# A nanobody against a Rhodobacterales barstar-family protein

The starting design is a 115-residue nanobody, and its target is a barstar (barnase inhibitor) superfamily protein from Rhodobacterales, or possibly one domain of it. All structures here are modeled target–binder complexes, and all binding outcomes are predictions rather than measurements.

Target sequence: MLRKVAIDCLAIQDWETFHDAFEQAFGFPGWYGRNLNAWIDCMTHLDEDGMSDFKALPDEIVILELSNANELKRIAPDILTATLEMTAFCNWRRAERGDPPLLLVSCYA

Starting binder: QVQLQESGGGLVQAGGSLRLSCAASGSISIVIAWTWYRQAPGKQREWVATMFASGLKVYASSVEGRFTLSRDNAKNTVYLQMNSLKPEDTAVYYCNLYTGAGDYWGQGTQVTVSS

The two are predicted to dock like this:
């Protein structure tokens, strides 16, 4: 079962707006530290109760639809690269604890 | 086959510094990330820091600002510079290398921080 979450990359110009975009899309918890460690922790646990407003069901895979990623690649390519690398790392952390992968990325850049 | 060797651990007073090294040898395929973990006696293994192939570095909140990752690609070695050490940093530190062909672990190096 696929569950799509759209991130409009036109809203992202720097790390502050990166955190804004993901916090809005997933409803990260009120103690969200707005750093990459916190992002990885939240995105690794989207299937857990009590973390984020968003919750993936046991058979769901979350598709991150990065719309307008070509513009993010142009203005802040390091942020796009980091998003892709950290998403893969979230899946690896899940595999390390014996859990199925959770995240897929869809984008045109 | 990839082998990892950690080194640089030891005994240091609180406030001191150590630099850990993780050297990889063997047939290394495409690197995805280097990660440091630590484990104190009686506790679960704790993530410390990760360096991605792009050079992006991410740190646990407990070490951010005190620990710094770097690497030497010619030597296939990653370093963890640990400054302002605290007794709660005492642990065995493990290096993990995640590649397209799988992940690999070192045997660990002991860091002991005395008060």
């Amino acid at each position: 079962m696929l569950r799509k979450v759209a991130i409009d990359c036109l809203a992202i110009q720097d790390w502050e707006t990166f955190h804004d975009a993901f916090e809005q899309a997933f409803g990260f918890p009120g103690w969200y530290g707005r750093n990459l460690n916190a992002w990885i922790d939240c995105m690794t646990h989207l299937d857990e109760d009590g973390m984020s407003d968003f919750k993936a069901l046991p058979d769901e895979i979350v598709i991150l639809e990065l719309s307008n990623a070509n513009e993010l690649k142009r203005i802040a390519p390091d942020i796009l690269t980091a998003t892709l690398e950290m998403t893969a790392f979230c899946n690896w952390r899940r595999a390390e604890r014996g859990d199925p992968p959770l995240l897929l990325v869809s984008c045109y850049a | 086959q990839v082998q990892l060797q950690e080194s640089g651990g030891g005994l240091v007073q609180a406030g001191g510094s150590l630099r850990l090294s993780c050297a990889a040898s063997g047939s290394i395929s495409i690197v995805i990330a280097w990660t440091w973990y630590r484990q104190a006696p009686g506790k679960q293994r704790e993530w410390v820091a990760t360096m991605f192939a792009s050079g992006l570095k991410v740190y646990a909140s407990s070490v951010e600002g005190r620990f710094t990752l770097s690497r030497d690609n010619a030597k296939n070695t990653v370093y963890l510079q640990m400054n302002s050490l605290k007794p709660e940093d005492t642990a065995v530190y493990y290096c993990n290398l995640y590649t397209g062909a799988g992940d690999y672990w070192g045997q660990g190096t002991q860091v002991t921080v005395s008060s």

Numbering is sequential along each chain, without an antibody scheme. The binder sits on a helical face of the target. In CDR2, T50, F52, L56 and V58 cover a patch formed by target L36, N37, I40, A82, E85, M86 and F89, while S54 hydrogen-bonds to E85. In CDR3, N96, Y98 and D103 gather around target W92. Framework Y37 also touches W92 and hydrogen-bonds to target E96, and framework W47 rests on target N37.

Each design mutates the binder and is compared with the template, meaning the best design so far.

## The edges at target E85 and W92

S54K replaces a CDR2 serine that hydrogen-bonds to target E85 through both backbone and side chain. Predicted affinity drops sharply, and the model cannot place the binder reliably. Lysine complements glutamate in charge, but it is probably too long to reproduce serine's close bond.

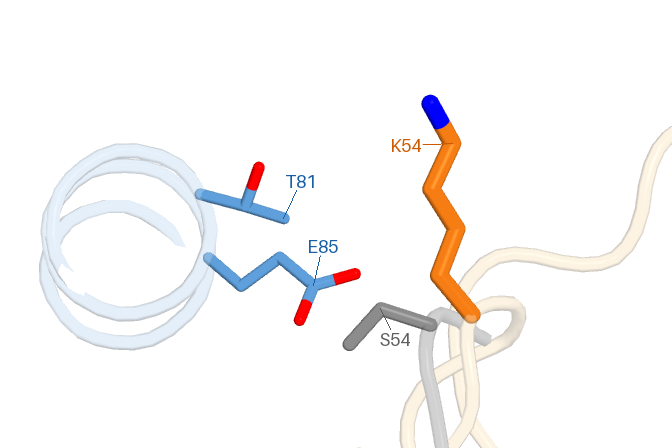
S54K near target T81 and E85, with the old side chain gray, the new one orange and target residues blue. Throughout, dashed lines are the polar contacts of just the one model drawn; the description keeps to bonds found in a majority of the models.

The next design pairs I30D, at a CDR1 position with no steady target contact, with Y98R, at a CDR3 tyrosine lying against target W92. Compared with the template, it produces far looser predicted binding. No dependable pose emerges, and the two mutations cannot be judged separately here.

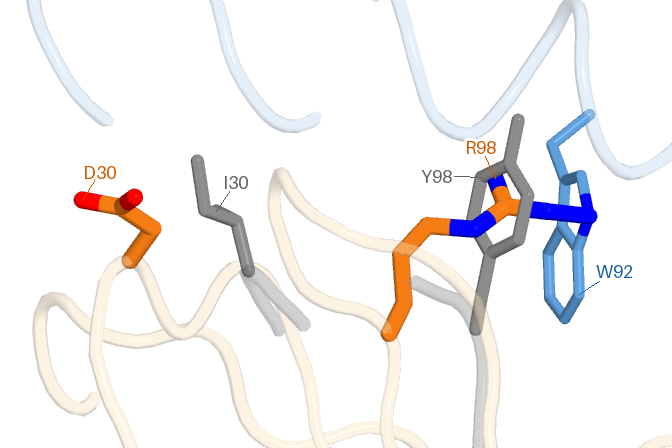
Y98R and I30D, shown with target W92.

D103E lengthens a CDR3 acid that touches target W92. It merits a look because it is predicted to impair binding. The pose is uncertain, but the longer side chain may bring negative charge nearer target E96.

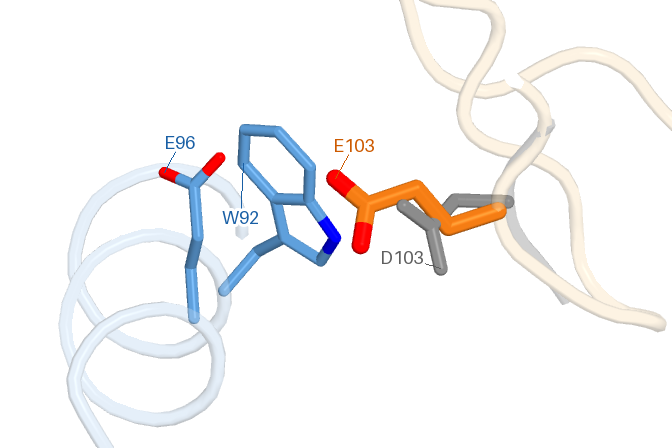
D103E laid onto the earlier design's pose, with target W92 and E96.

## The patch around target M86

L56Y changes the CDR2 leucine nestled among target L36, A82 and M86. Computed affinity falls steeply, with no settled binding position. A rigid ring with a polar tip is probably too much for a nonpolar space that leucine already fills.

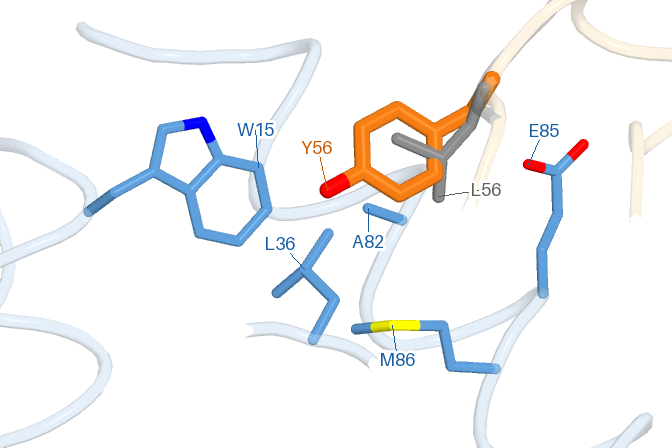
L56Y laid onto the earlier design's pose, with target W15, L36, A82, E85 and M86.

F52K replaces the CDR2 ring spanning target E85, M86 and F89. Against the template, it gives much looser modeled binding. The complex is poorly defined, plausibly because lysine removes a broad nonpolar face and puts charge into a mostly oily patch.

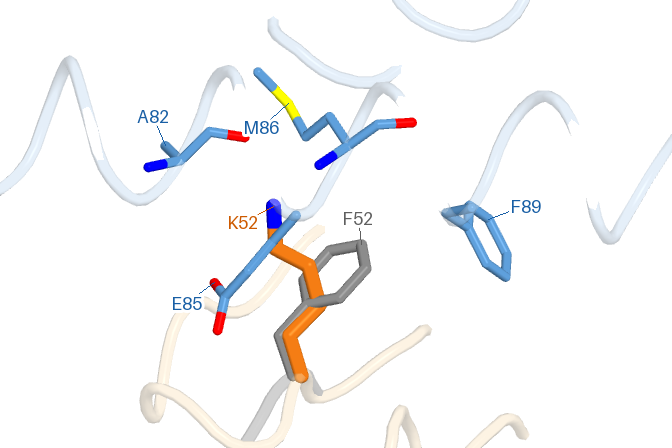
F52K laid onto the earlier design's pose, with target A82, E85, M86 and F89.

## The aromatic pair, target W92 and F89

Y98R now comes alone, again replacing the tyrosine against target W92. It deserves attention because it is predicted to improve binding, and it becomes the template. R98 keeps the W92 contact, and binder I32 and A33 join it. Binder Y37 leaves W92, W47 leaves target N37, and F52 leaves M86. Arginine's flat, positive end probably suits a tryptophan ring with acidic E96 nearby. The earlier paired result therefore seems to reflect I30D or the combination.

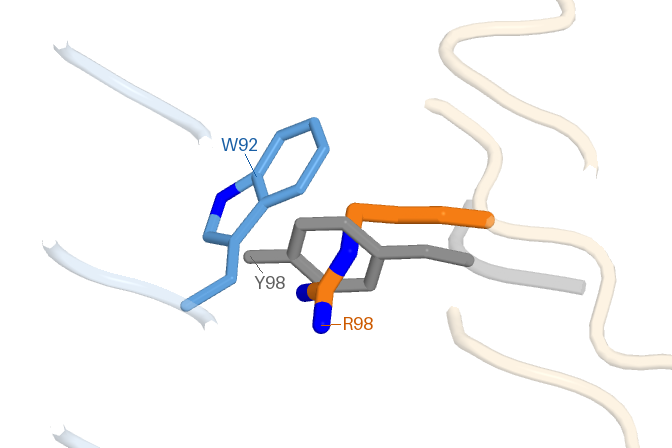
Y98R beside target W92.

F52L shrinks the ring that now contacts target E85 and F89. Predicted affinity goes down. Leucine holds only E85, and a new hydrogen bond from binder E64 to target N37 does not compensate. Nonpolar character alone seems insufficient without the reach to F89.

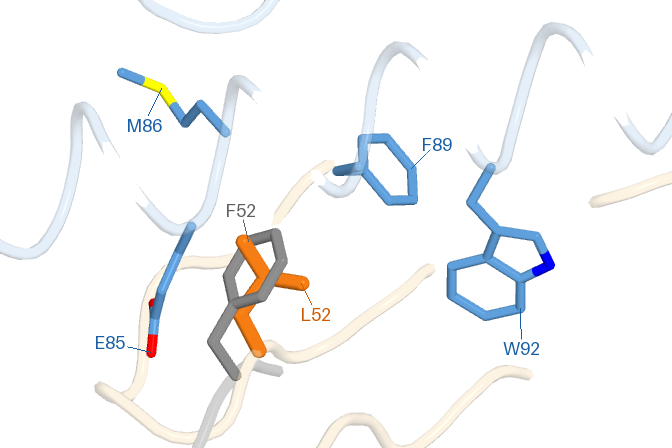
F52L with target E85, M86, F89 and W92.

I32R changes a CDR1 residue resting on target W92, and comes with A53G, at a CDR2 position that only grazes target E85. The pair produces tighter predicted binding than the template and is carried forward. Both positions keep their contacts. Binder W47 regains target N37 and F52 regains M86, while binder Y37 loses contact with E96. A second arginine may suit W92, or glycine may relax the loop, but neither effect is isolated.

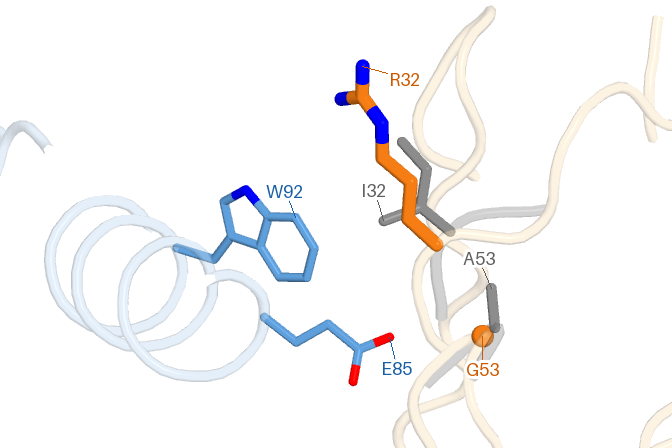
I32R and A53G with target E85 and W92.

## CDR2 beside target E85 and N37

G53P puts proline at the glycine that skims target E85. It is of interest because it is expected to weaken binding. P53 still only brushes E85. Binder Y59 and E64 gain hydrogen bonds to target N37, but W47 loses N37 and A33 loses target W92. A stiffer loop may seat the binder less well.

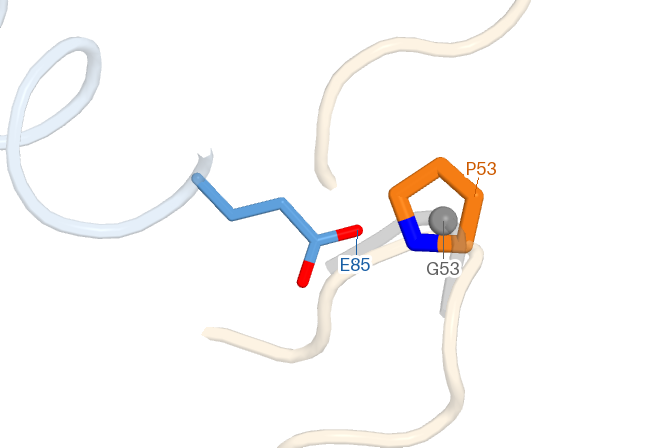
G53P beside target E85.

S54I revisits the serine hydrogen-bonded to target E85. Modeled affinity is far lower, and no convincing pose is found. Isoleucine is bulkier and has no hydroxyl. Taken with S54K, this suggests a need for a small hydrogen-bond donor.

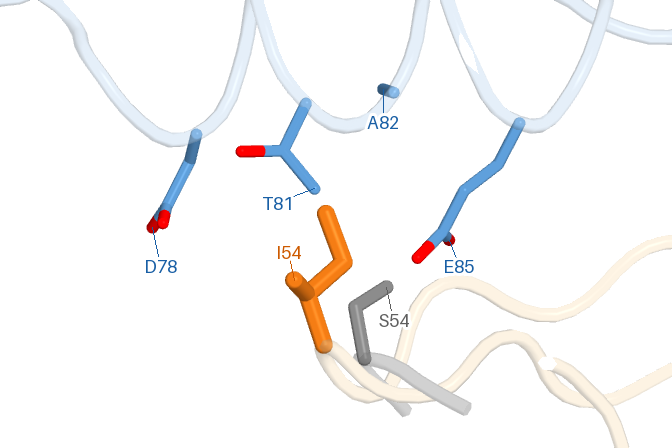
S54I with target D78, T81, A82 and E85.

Y59D replaces a CDR2 tyrosine in marginal contact with target N37. Relative to the template, it yields looser predicted binding. D59 makes a backbone hydrogen bond to N37, but binder R32 comes off target W92. That loss may matter, as may adding negative charge against an acidic target.

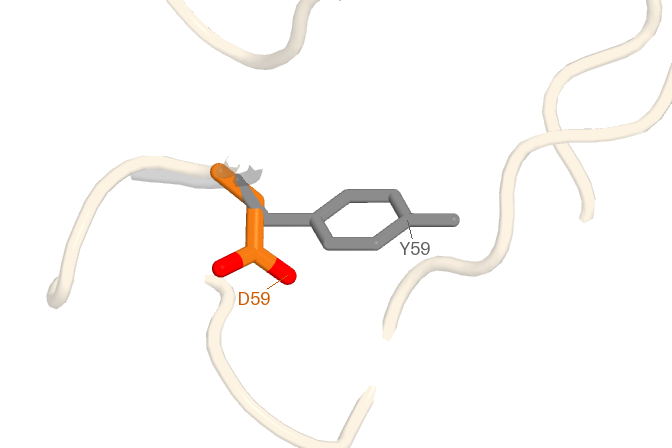
Y59D, with no target residue close enough to draw.

## Around target W92 and E96

R98L removes an arginine that, in this template, lies on target W92 and forms a salt bridge with E96. It is worth noting because it is predicted to impair binding. Leucine keeps W92, which binder Y37 and N96 also reach, but the salt bridge disappears and binder D103 sits close to the like charge of E96. Binder R32 and A33 lose W92, and W47 loses target F89. Since arginine outdoes both tyrosine and leucine here, its charge probably matters.

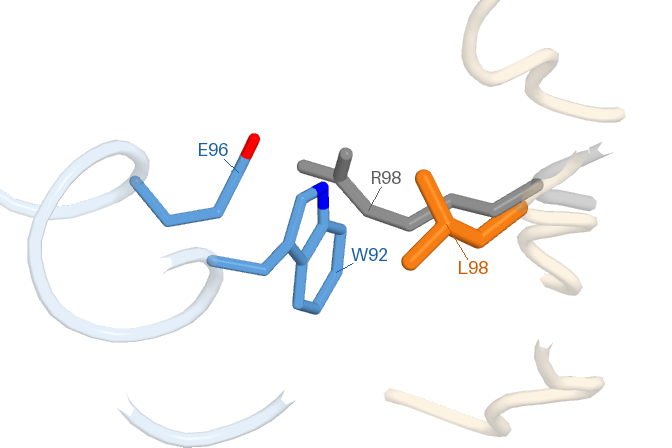
R98L with target W92 and E96.

D103S replaces the CDR3 aspartate, which by now has no steady target contact. Predicted affinity rises, and this design becomes the template. S103 lightly touches target E96, while binder A33 loses W92. Removing an acid near E96 probably eases repulsion, which also fits the D103E result.

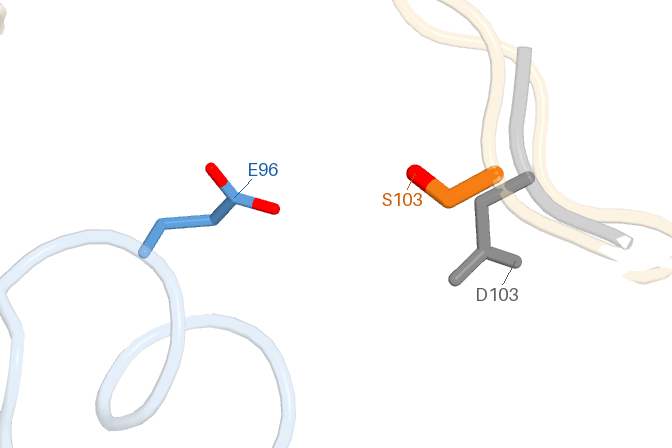
D103S near target E96.

V31I enlarges a CDR1 residue that makes no lasting contact with the target. It produces about the same computed binding as the template, which stays unchanged. I31 makes no lasting contact either, so the extra methyl group probably has nothing to engage.

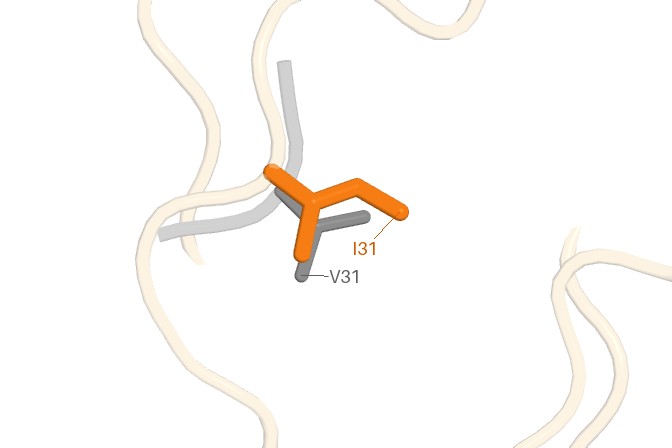
V31I, with no target residue near enough to show.

## The face from target L36 to F89

F52H swaps the ring covering target E85, M86 and F89 for another aromatic. It merits a look because it is predicted to impair binding severely. The model finds no trustworthy arrangement. Histidine is smaller and more polar, so aromaticity alone does not appear to satisfy this patch.

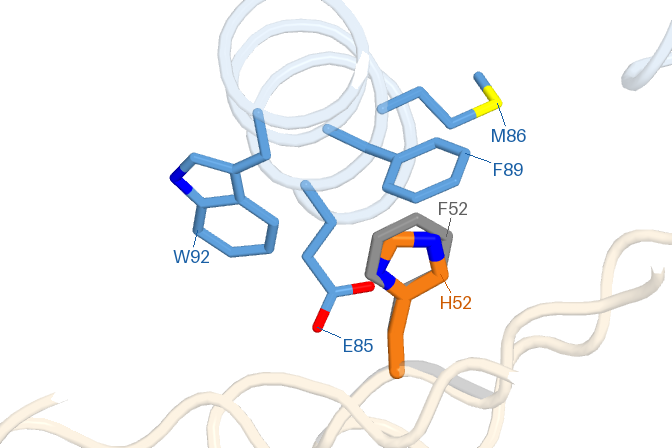
F52H laid onto the earlier design's pose, with target E85, M86, F89 and W92.

F52M changes the same phenylalanine, together with S103G at the serine grazing target E96. Computed affinity is far down. M52 retains E85, M86 and F89, while G103 has no steady contact. These contacts do not explain so large a drop. Flexible methionine may fit less well than a ring, but glycine could also contribute.

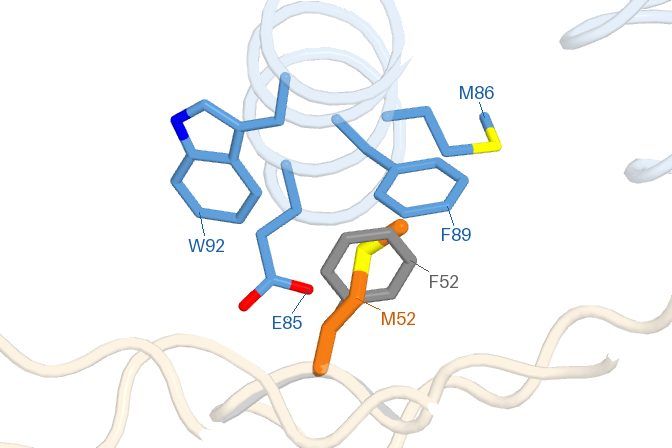
F52M with target E85, M86, F89 and W92.

V58E alters the CDR2 valine seated against target L36, N37 and I40. Compared with the template, it gives much looser predicted binding, and the pose becomes unreliable. Burying a carboxylate against leucine and isoleucine is likely to be costly.

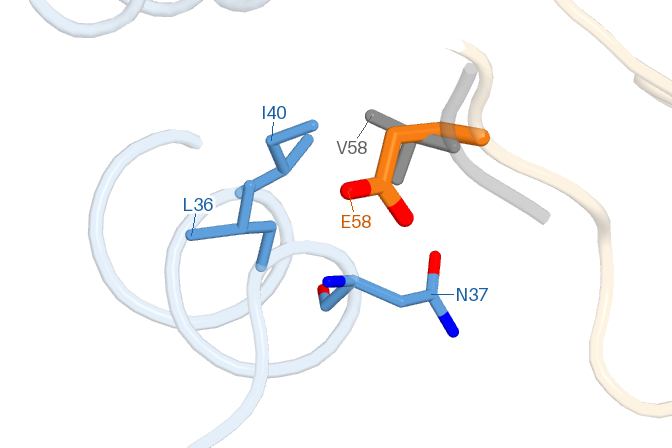
V58E with target L36, N37 and I40.

I30D returns, at the CDR1 position still free of steady contacts, alongside Y59N, at a tyrosine whose backbone now hydrogen-bonds to target N37. The pair is worth a look because it is predicted to improve binding, and it becomes the template. D30 stays out of contact and N59 keeps the backbone bond. Binder T35 gains target F89, and W47 gains I40. The benefit may come from this closer seating, though neither mutation can take the credit alone. Evidently I30D is tolerated in this setting.

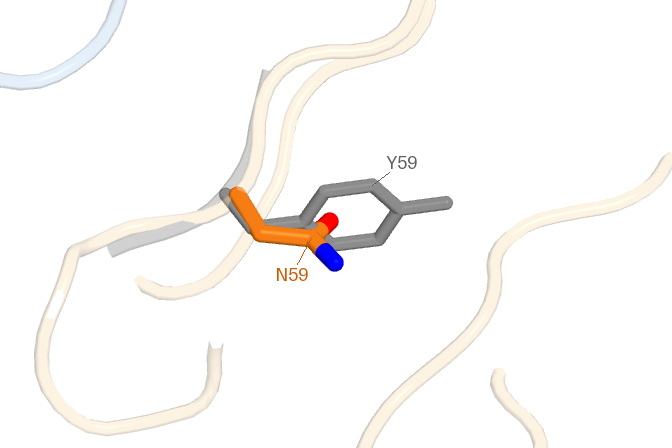
Y59N, with no target residue within drawing range.

T35V replaces the hydroxyl of the CDR1 threonine against target F89 with a methyl group. Predicted affinity is essentially flat, and the template keeps threonine. V35 holds F89, while binder R32 loses W92. The similar shapes of the two side chains may explain the tie.

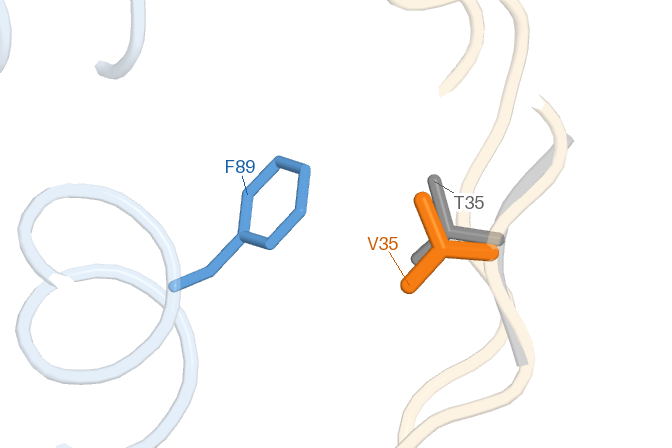
T35V beside target F89.

## What the target wants

The best design carries I30D, I32R, A53G, Y59N, Y98R and D103S. Its predicted binding is far better than that of the start, and its interface is modeled with confidence.

Final binder: QVQLQESGGGLVQAGGSLRLSCAASGSISDVRAWTWYRQAPGKQREWVATMFGSGLKVNASSVEGRFTLSRDNAKNTVYLQMNSLKPEDTAVYYCNLRTGAGSYWGQGTQVTVSS

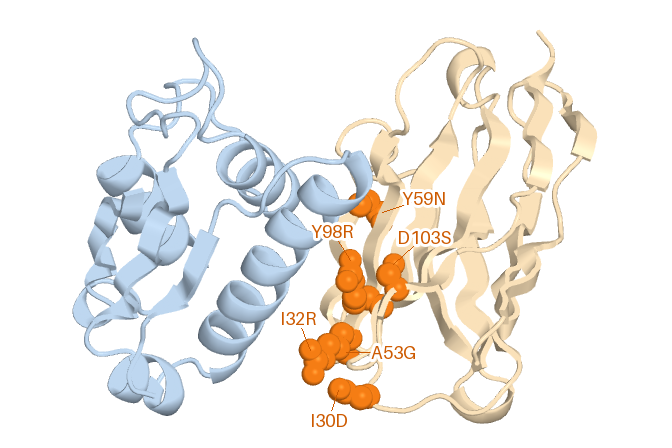
The whole final complex, with the target pale blue, the binder pale orange and side chains that differ from the start as orange spheres.

The predictions favor a closely fitted nonpolar center. Binder F52 covers target E85, M86 and F89, L56 meets L36, A82 and M86, and V58 meets L36, N37 and I40. They favor phenylalanine at 52 and compact aliphatic side chains at 56 and 58. Binder T35 and T50 add contact with F89, and valine serves about equally at 35. Framework W47 spans target N37, I40, F89 and R93, and W105 touches E96, though neither was varied.

At the edges, the predictions favor small, hydrogen-bonding S54 against target E85 and arginine at 98 against W92. The R98 salt bridge to E96 appears along the way but not in the final model. Neutral serine is preferred at 103. R32 on W92, G53, and N59 with its backbone bond to target N37 all belong to the best design, but each arrived with another mutation.

The modeled results argue against charge at binder positions 52 and 58, smaller or more polar residues at 52, a bulky ring at 56, larger side chains at 54, proline at 53, and acids at 59 or 103.